The target is a nuclear transport factor 2 family protein from Nocardioides.

Target sequence: MSTRSLVERYLDAVNTHDWATLVAVFHPDVTIQHGMTLSTSGRDKAIRLLTAVVAQFAEHEDRPTRFIVEGDSAAVEITFVGTLPDGTEITFPAADVIDTDGERITRVVSWYDTAAVVPQIRKES

Starting antibody Fv, numbered sequentially along each of VH and VL: VH: QVQLVQSGAEVKKPGSSVKVSCKASGYTFSSYTIHWVRQAPGQGLEWMGEIIPKAGVADYNQRFKGRVTITADESTSTAYMELSSLRSEDTAVYYCARVSLTGRLYLDIWGQGTLVTVSS VL: DIVMTQTPLSLSVTPGQPASISCRSSQSLVFLFGINQLHWYLQKPGQSPQLLIYEASKRASGVPDRFSGSGSGTDFTLKISRVEAEDVGVYYCMQNNWDSITFGQGTKLEIK

Backbone model:
Amino acid sequence: MSTRSLVERYLDAVNTHDWATLVAVFHPDVTIQHGMTLSTSGRDKAIRLLTAVVAQFAEHEDRPTRFIVEGDSAAVEITFVGTLPDGTEITFPAADVIDTDGERITRVVSWYDTAAVVPQIRKES
Amino acid sequence: QVQLVQSGAEVKKPGSSVKVSCKASGYTFSSYTIHWVRQAPGQGLEWMGEIIPKAGVADYNQRFKGRVTITADESTSTAYMELSSLRSEDTAVYYCARVSLTGRLYLDIWGQGTLVTVSS
Amino acid sequence: DIVMTQTPLSLSVTPGQPASISCRSSQSLVFLFGINQLHWYLQKPGQSPQLLIYEASKRASGVPDRFSGSGSGTDFTLKISRVEAEDVGVYYCMQNNWDSITFGQGTKLEIK
Repeated sequence: MSTRSLVERYLDAVNTHDWATLVAVFHPDVTIQHGMTLSTSGRDKAIRLLTAVVAQFAEHEDRPTRFIVEGDSAAVEITFVGTLPDGTEITFPAADVIDTDGERITRVVSWYDTAAVVPQIRKES
Repeated sequence: QVQLVQSGAEVKKPGSSVKVSCKASGYTFSSYTIHWVRQAPGQGLEWMGEIIPKAGVADYNQRFKGRVTITADESTSTAYMELSSLRSEDTAVYYCARVSLTGRLYLDIWGQGTLVTVSS
Repeated sequence: DIVMTQTPLSLSVTPGQPASISCRSSQSLVFLFGINQLHWYLQKPGQSPQLLIYEASKRASGVPDRFSGSGSGTDFTLKISRVEAEDVGVYYCMQNNWDSITFGQGTKLEIK
């Protein structure tokens, strides 16, 4: 499977809550990093982390806007769009840096600006 | 309507195992994680672990390392918790509860509880 | 693991009087997007626990407005403005940091 196809499959699985597909897409030793402070390693932990991240939203979508593919690695620019359970809409740009071994994803790093996100959520409280 | 119904009370001897079931109804089973929480007589609540049913991804409180196994059967909408090498300290009410995979990160619906008594 | 500490462990309250329960965590409970993952449960005698307050300050459906939650980060408070007979039971704070769930020790509330 091409690097781009693996990345697209990963994003679609997260967007549709297809957690079983992530068992197939992730290497057993995959690492996840969200920003500076949230990280884990191991496929089961990675899937649990991703479920917790997206579970804060009633609806969510990472919309890829640009792919840069170099061998077994990709950088993906993303527009995140989400809806909180109370109906509040949230949007922000993000970037994912993703490494593969040619068959499975071995590393996902997600960067986004929490200073742009938190005020959108607090408008409702 | 939405409910988690657990198997009945059990009396077990030390060193044996127990497997408690938790049958879900009234909602889409794969849209929630299932958690197990126990409560010894007169004591507080202790989280044992969780499972993402569709993925079969489980994780456990380190205090129970090696003794607890949590599984799920999507075809019957049932989660299971098995606790092995039972001791008298394992006498407790065992609850299942769910957390949404979309929405909020809290235990919203609880089963009725299953009393497991460990005695010689 | 995150340690959750409740005080007091027991309360005896005259009906109509206020009650306050403190919950303190060993680490900040602010999760991604600035949301405090601290929740309060009531376990009435002979019953399963039920949700009262989620995300530190939001009342669950059907919970009377005499219950309120406050706090952020590591220090949280549940208040009952006027205790009623049906409020008897054990109150637990709970955190969910994606990796584990931990509960406070519980606070038993009784009517004087």

However plausible they seem, all structures and binding effects here are computed rather than measured.

Q: VL Phe31 rests against target Leu38, Ala52, Val53 and Gln56. How would binding shift with VL F31L?

A: It would likely weaken greatly, so Phe31 stays. The variant cannot be placed on the target with confidence, which leaves no contacts to inspect. Leucine is still hydrophobic, so this patch may need the breadth of a ring as well.

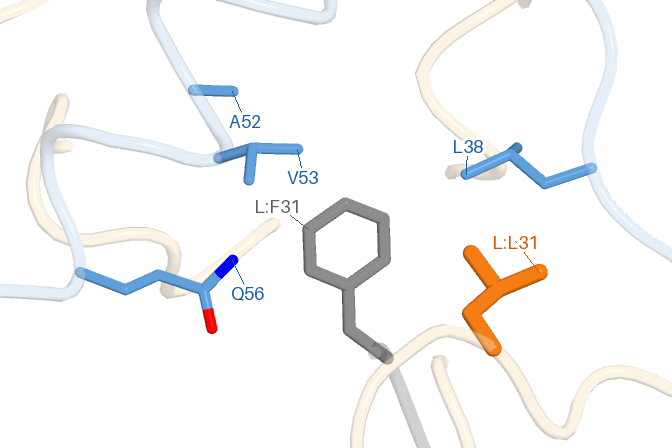
VL F31L, with the old side chain in gray, the new in orange, and target Leu38, Ala52, Val53 and Gln56 in blue. Only one of the repeated predictions is pictured each time, with dashes for its possible hydrogen bonds; the text follows the consensus of the predictions, so the two can differ.

Q: VH Thr102 lies against target His17. Does VH T102L push affinity up or down?

A: Neither, according to the prediction, and the replacement is not kept. Leucine meets the same histidine, and its extra hydrophobic bulk apparently adds little.

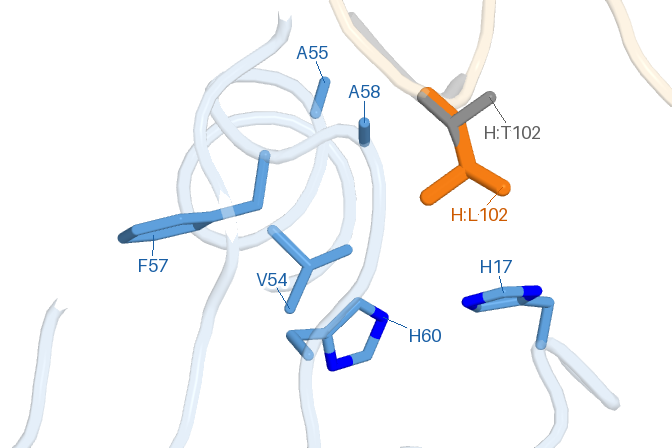
VH T102L near target His17, Ala55, Phe57 and Ala58.

Q: VH Lys54 only grazes target Ala20. Imagine a variant differing only by VH K54A. How would its affinity compare?

A: Predicted affinity is higher, making this the best design so far. Alanine brushes target Trp19 and Ala20, while VH Ile52 gains contact with target Thr51. Removing a long, charged side chain with no partner on the target may let the loop settle closer.

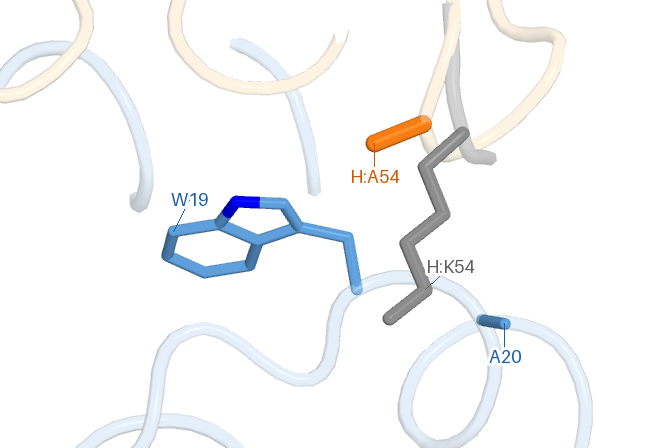
VH K54A beside target Trp19 and Ala20.

Q: VL Ile35 makes glancing contact with target Gln56. What happens when the binder carries VL I35D?

A: Binding probably deteriorates, so Ile35 stays. Aspartate hardly engages Gln56 either. Despite some gains elsewhere, VL Phe33 loses target Phe92 and VH Ile52 loses target Thr51. An unpaired charge may unsettle this hydrophobic VL loop.

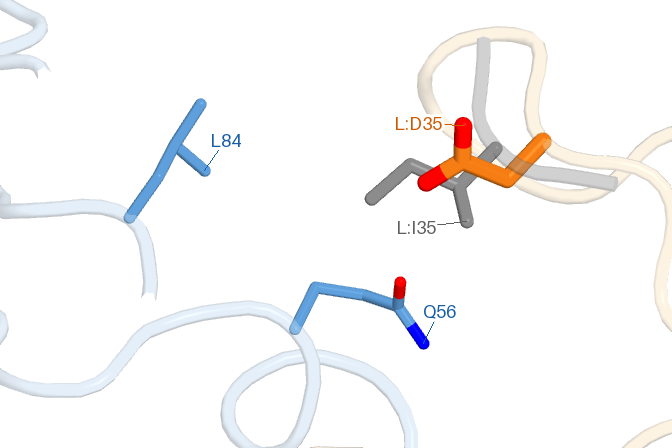
VL I35D with target Gln56 and Leu84.

Q: VL Phe31 covers target Leu38, Ala52, Val53 and Gln56, while VL Ser100 just reaches target Arg48. Is VL F31W + VL S100N an upgrade or a downgrade?

A: It is a predicted sideways move, and neither replacement is kept. Tryptophan covers the same four residues, and asparagine remains peripheral. Another large ring seems acceptable at VL 31, though the two effects cannot be separated.

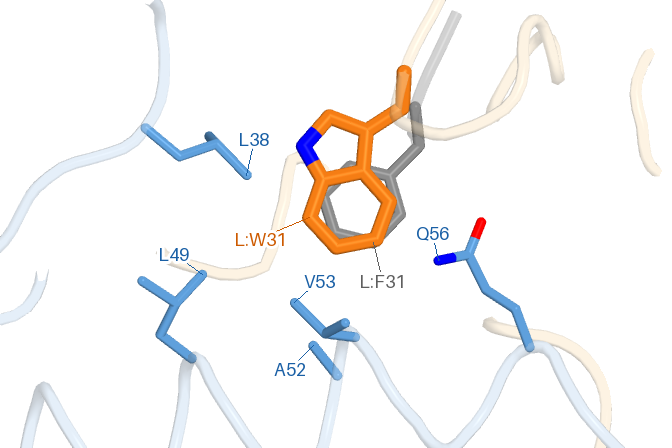
VL F31W among target Leu38, Leu49, Ala52, Val53 and Gln56.

Q: VH Ile52 sits against target Arg48 and Thr51. How would binding shift with VH I52W?

A: It would likely weaken sharply, so Ile52 stays. Tryptophan touches target Ile47 and Thr51, but both it and VH Val57 lose their packing against Arg48. The ring is probably too bulky to seat well on this target helix.

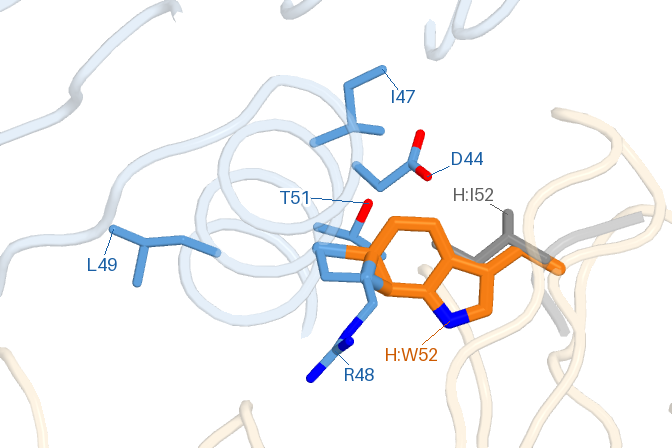
VH I52W facing target Ile47, Arg48 and Thr51.

Q: VL Asp99 forms salt bridges with target Lys45 and Arg48, and its backbone hydrogen-bonds to Arg48. Would you expect VL D99A to move affinity up or down?

A: Down, in the prediction, so Asp99 stays. The backbone bond survives, but both salt bridges go. New packing elsewhere apparently cannot make up for the lost charge pairing.

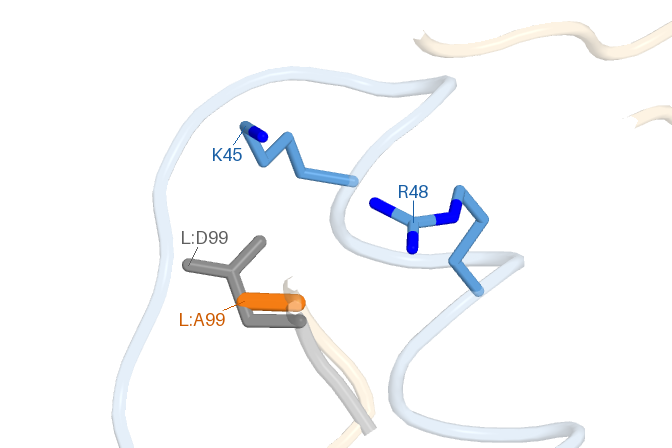
VL D99A with target Lys45 and Arg48.

Q: Return to VL Phe31, on target Leu38, Ala52, Val53 and Gln56. How would a VL F31H variant compare with the best design so far?

A: Its computed affinity is far lower, and it is dropped. Histidine only skims Gln56, and neighbouring VL Leu32 loses target His34 and Val53. Aromaticity alone seems insufficient. Taken with leucine and tryptophan, this suggests that the patch needs a ring both large and hydrophobic.

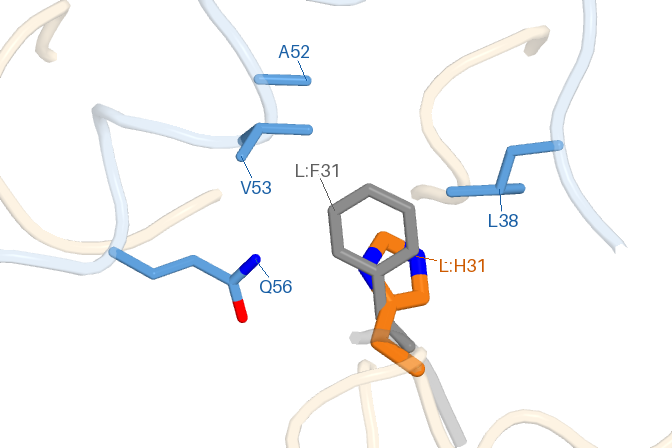
VL F31H near target Leu38, Ala52, Val53 and Gln56.

Q: VH Ser100 grazes target Ala55. VL Trp98 spans target Leu38, Thr40, Lys45, Arg48 and Leu49, with a backbone hydrogen bond to Arg48. What happens with VH S100Y + VL W98F?

A: Binding probably deteriorates badly, and both are discarded. Tyrosine still only grazes Ala55. Phenylalanine touches target Thr40, Leu49 and Ala52 but gives up Leu38, Lys45 and Arg48, including the hydrogen bond. The smaller ring is a plausible cause, although neither replacement is tested alone.

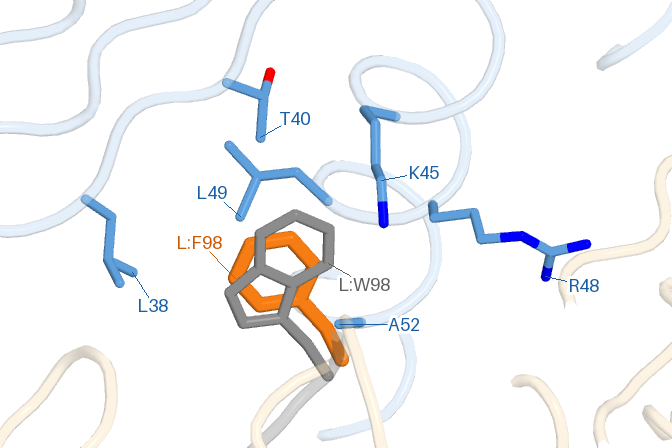
VL W98F among target Leu38, Thr40, Lys45, Arg48, Leu49 and Ala52.

Q: VH Thr102 now lightly touches target His17, Ala55 and Phe57. Is VH T102R an upgrade or a downgrade?

A: A predicted upgrade, and it joins VH K54A in the best design so far. Arginine lies against His17, hydrogen-bonds to the backbone of target Ala58 and forms a salt bridge with target Glu59. VL Gln37 also gains a hydrogen bond to target Gln56. Length and positive charge probably secure partners that threonine and leucine cannot.

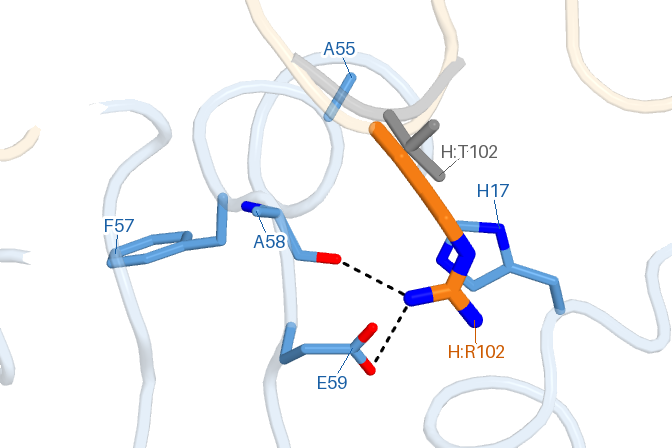
VH T102R near target His17, Ala58 and Glu59.

Q: VH Ala55 leans on target Trp19. How would binding shift with VH A55G?

A: It would likely weaken, so the alanine stays. Glycine loses Trp19 and only brushes target Ala20 and Val23, while VH Arg102 loses its hydrogen bond to target Ala58. The missing methyl group and a more flexible backbone may both contribute.

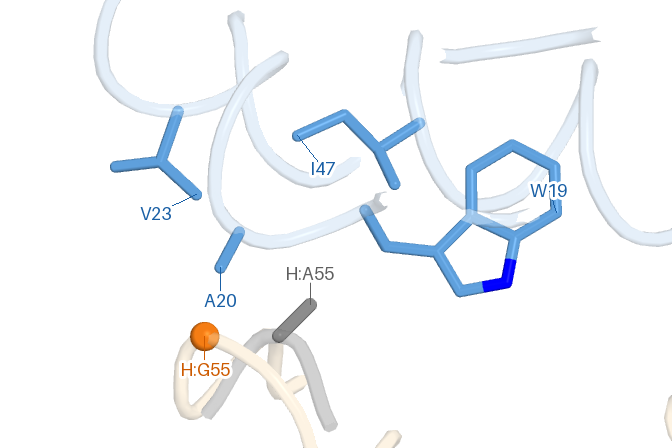
VH A55G beside target Trp19, Ala20 and Val23.

Q: VH Arg102 engages target His17, Ala58 and Glu59, and VL Leu32 contacts target His34, Leu38 and Val53. Does VH R102T + VL L32A push affinity up or down?

A: Predicted affinity hardly moves, and the pair is not adopted. Threonine keeps only His17. Alanine keeps Val53 and adds a hydrogen bond from its backbone to target Gln56, while VH Gly103 and Arg104 gain backbone bonds to the target. These may offset the losses, but each replacement's share is unknown.

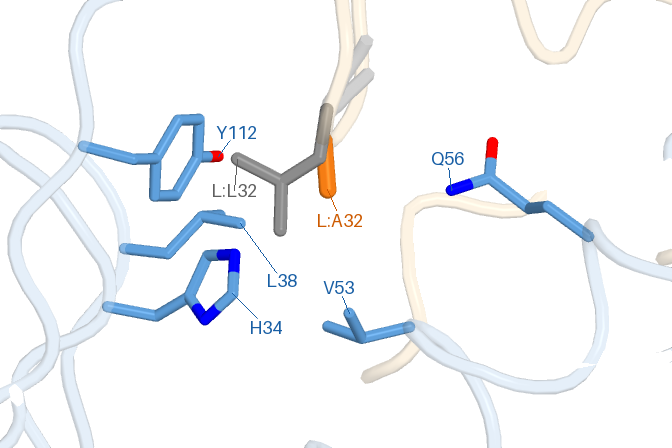
VL L32A with target His34, Leu38, Val53 and Gln56.

Q: Consider VH Ile52 again, against target Arg48 and Thr51. How would affinity compare if the only difference were VH I52S?

A: It is predicted to be far lower, so Ile52 remains. Serine makes no stable target contact, and VH Val57 loses target Ile47. Since tryptophan also fares poorly, the site seems to need a medium-sized hydrophobic side chain.

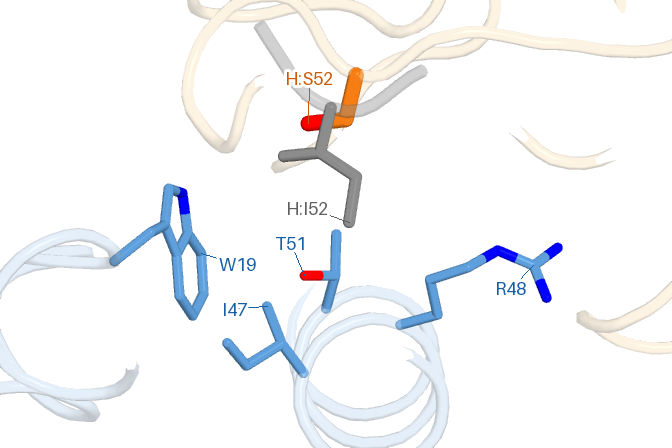
VH I52S near target Trp19, Ile47, Arg48 and Thr51.

Q: VH Leu105 rests on target Gln56. What happens when the binder carries VH L105T?

A: Binding probably stays level, and Leu105 is retained. Threonine contacts target Ala55 instead. VH Gly103 gains a backbone hydrogen bond with target Phe57 as VL Gln37 loses its bond to Gln56, which may be an even trade.

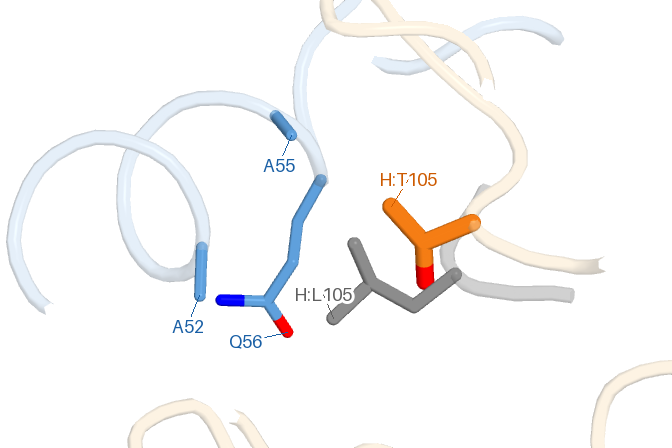
VH L105T with target Ala52, Ala55 and Gln56.

Q: VL Asp99 pairs its charge with target Lys45 and Arg48. Is VL D99W an upgrade or a downgrade?

A: A predicted downgrade, so Asp99 remains. Like alanine, tryptophan keeps only the backbone bond to Arg48, and VL Trp98 also loses Lys45. Small and large neutral residues both fall short, which points to the negative charge as what matters.

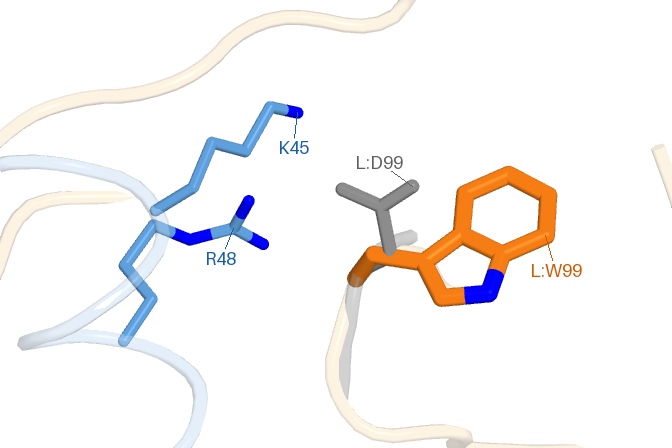
VL D99W beside target Lys45 and Arg48.

Q: VH Asp59 also forms salt bridges with target Lys45 and Arg48, and VH Arg104 lies against target Pro85. How would binding shift with VH D59A + VH R104G?

A: It would probably strengthen, and both replacements are kept. Alanine gives up the salt bridges but still contacts Arg48, while glycine trades Pro85 for a backbone-to-backbone hydrogen bond with target Ala55. VH Ala54 and Leu101 gain contact with target Trp19 as VH Ala55 loses it. Perhaps VH Glu50 and VL Asp99 already supply enough negative charge, and glycine helps its loop fit, but neither replacement can be credited alone.

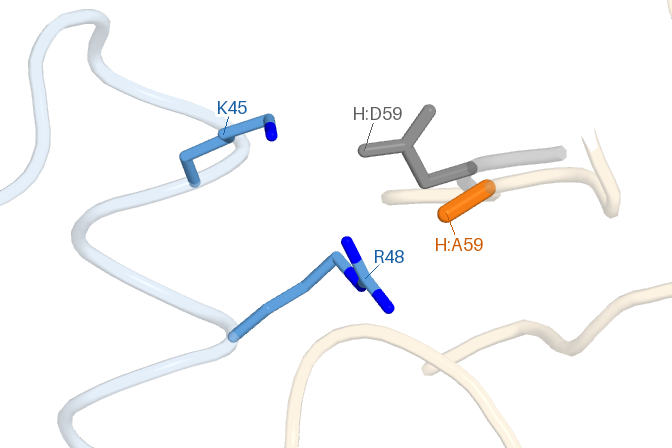
VH D59A facing target Lys45 and Arg48.

The best design overall carries VH K54A + VH D59A + VH T102R + VH R104G. It is predicted to bind far better than the start, and its interface is modelled with confidence.

Final sequence: VH: QVQLVQSGAEVKKPGSSVKVSCKASGYTFSSYTIHWVRQAPGQGLEWMGEIIPAAGVAAYNQRFKGRVTITADESTSTAYMELSSLRSEDTAVYYCARVSLRGGLYLDIWGQGTLVTVSS VL: DIVMTQTPLSLSVTPGQPASISCRSSQSLVFLFGINQLHWYLQKPGQSPQLLIYEASKRASGVPDRFSGSGSGTDFTLKISRVEAEDVGVYYCMQNNWDSITFGQGTKLEIK

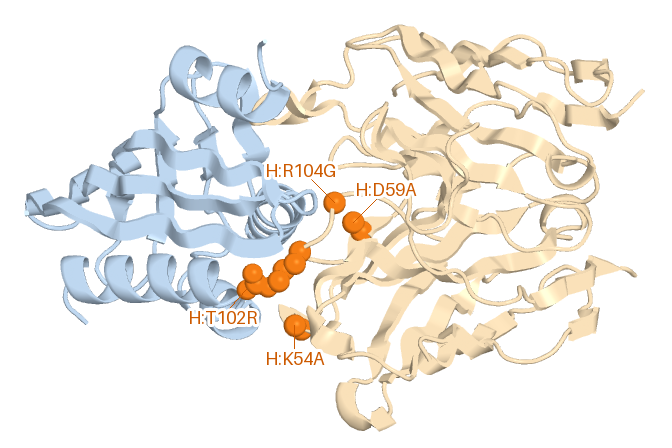
The final complex, with the target in pale blue, the binder in pale orange and side chains that differ from the start as orange spheres.

Against this target, the predictions favor large hydrophobic rings on the surface around target Leu49 and Val53: phenylalanine, or possibly tryptophan, at VL 31, and probably tryptophan at VL 98. VL Phe33 extends that cover to target Phe57, Phe92 and Tyr112, though no variant tests it. Along target Ile47, Arg48 and Thr51, they favor a medium-sized hydrophobe at VH 52, with alanines at VH 54 and 55 near target Trp19.

Charge is favored at particular places: an acid at VL 99 for target Lys45 and Arg48, and arginine at VH 102 for target Glu59. Not every salt bridge is needed, since those of VH 59 can go when VH 104 also becomes glycine. The predictions argue against leucine or histidine at VL 31, a very bulky or small polar residue at VH 52, aspartate at VL 35, glycine at VH 55, and removing the charge at VL 99.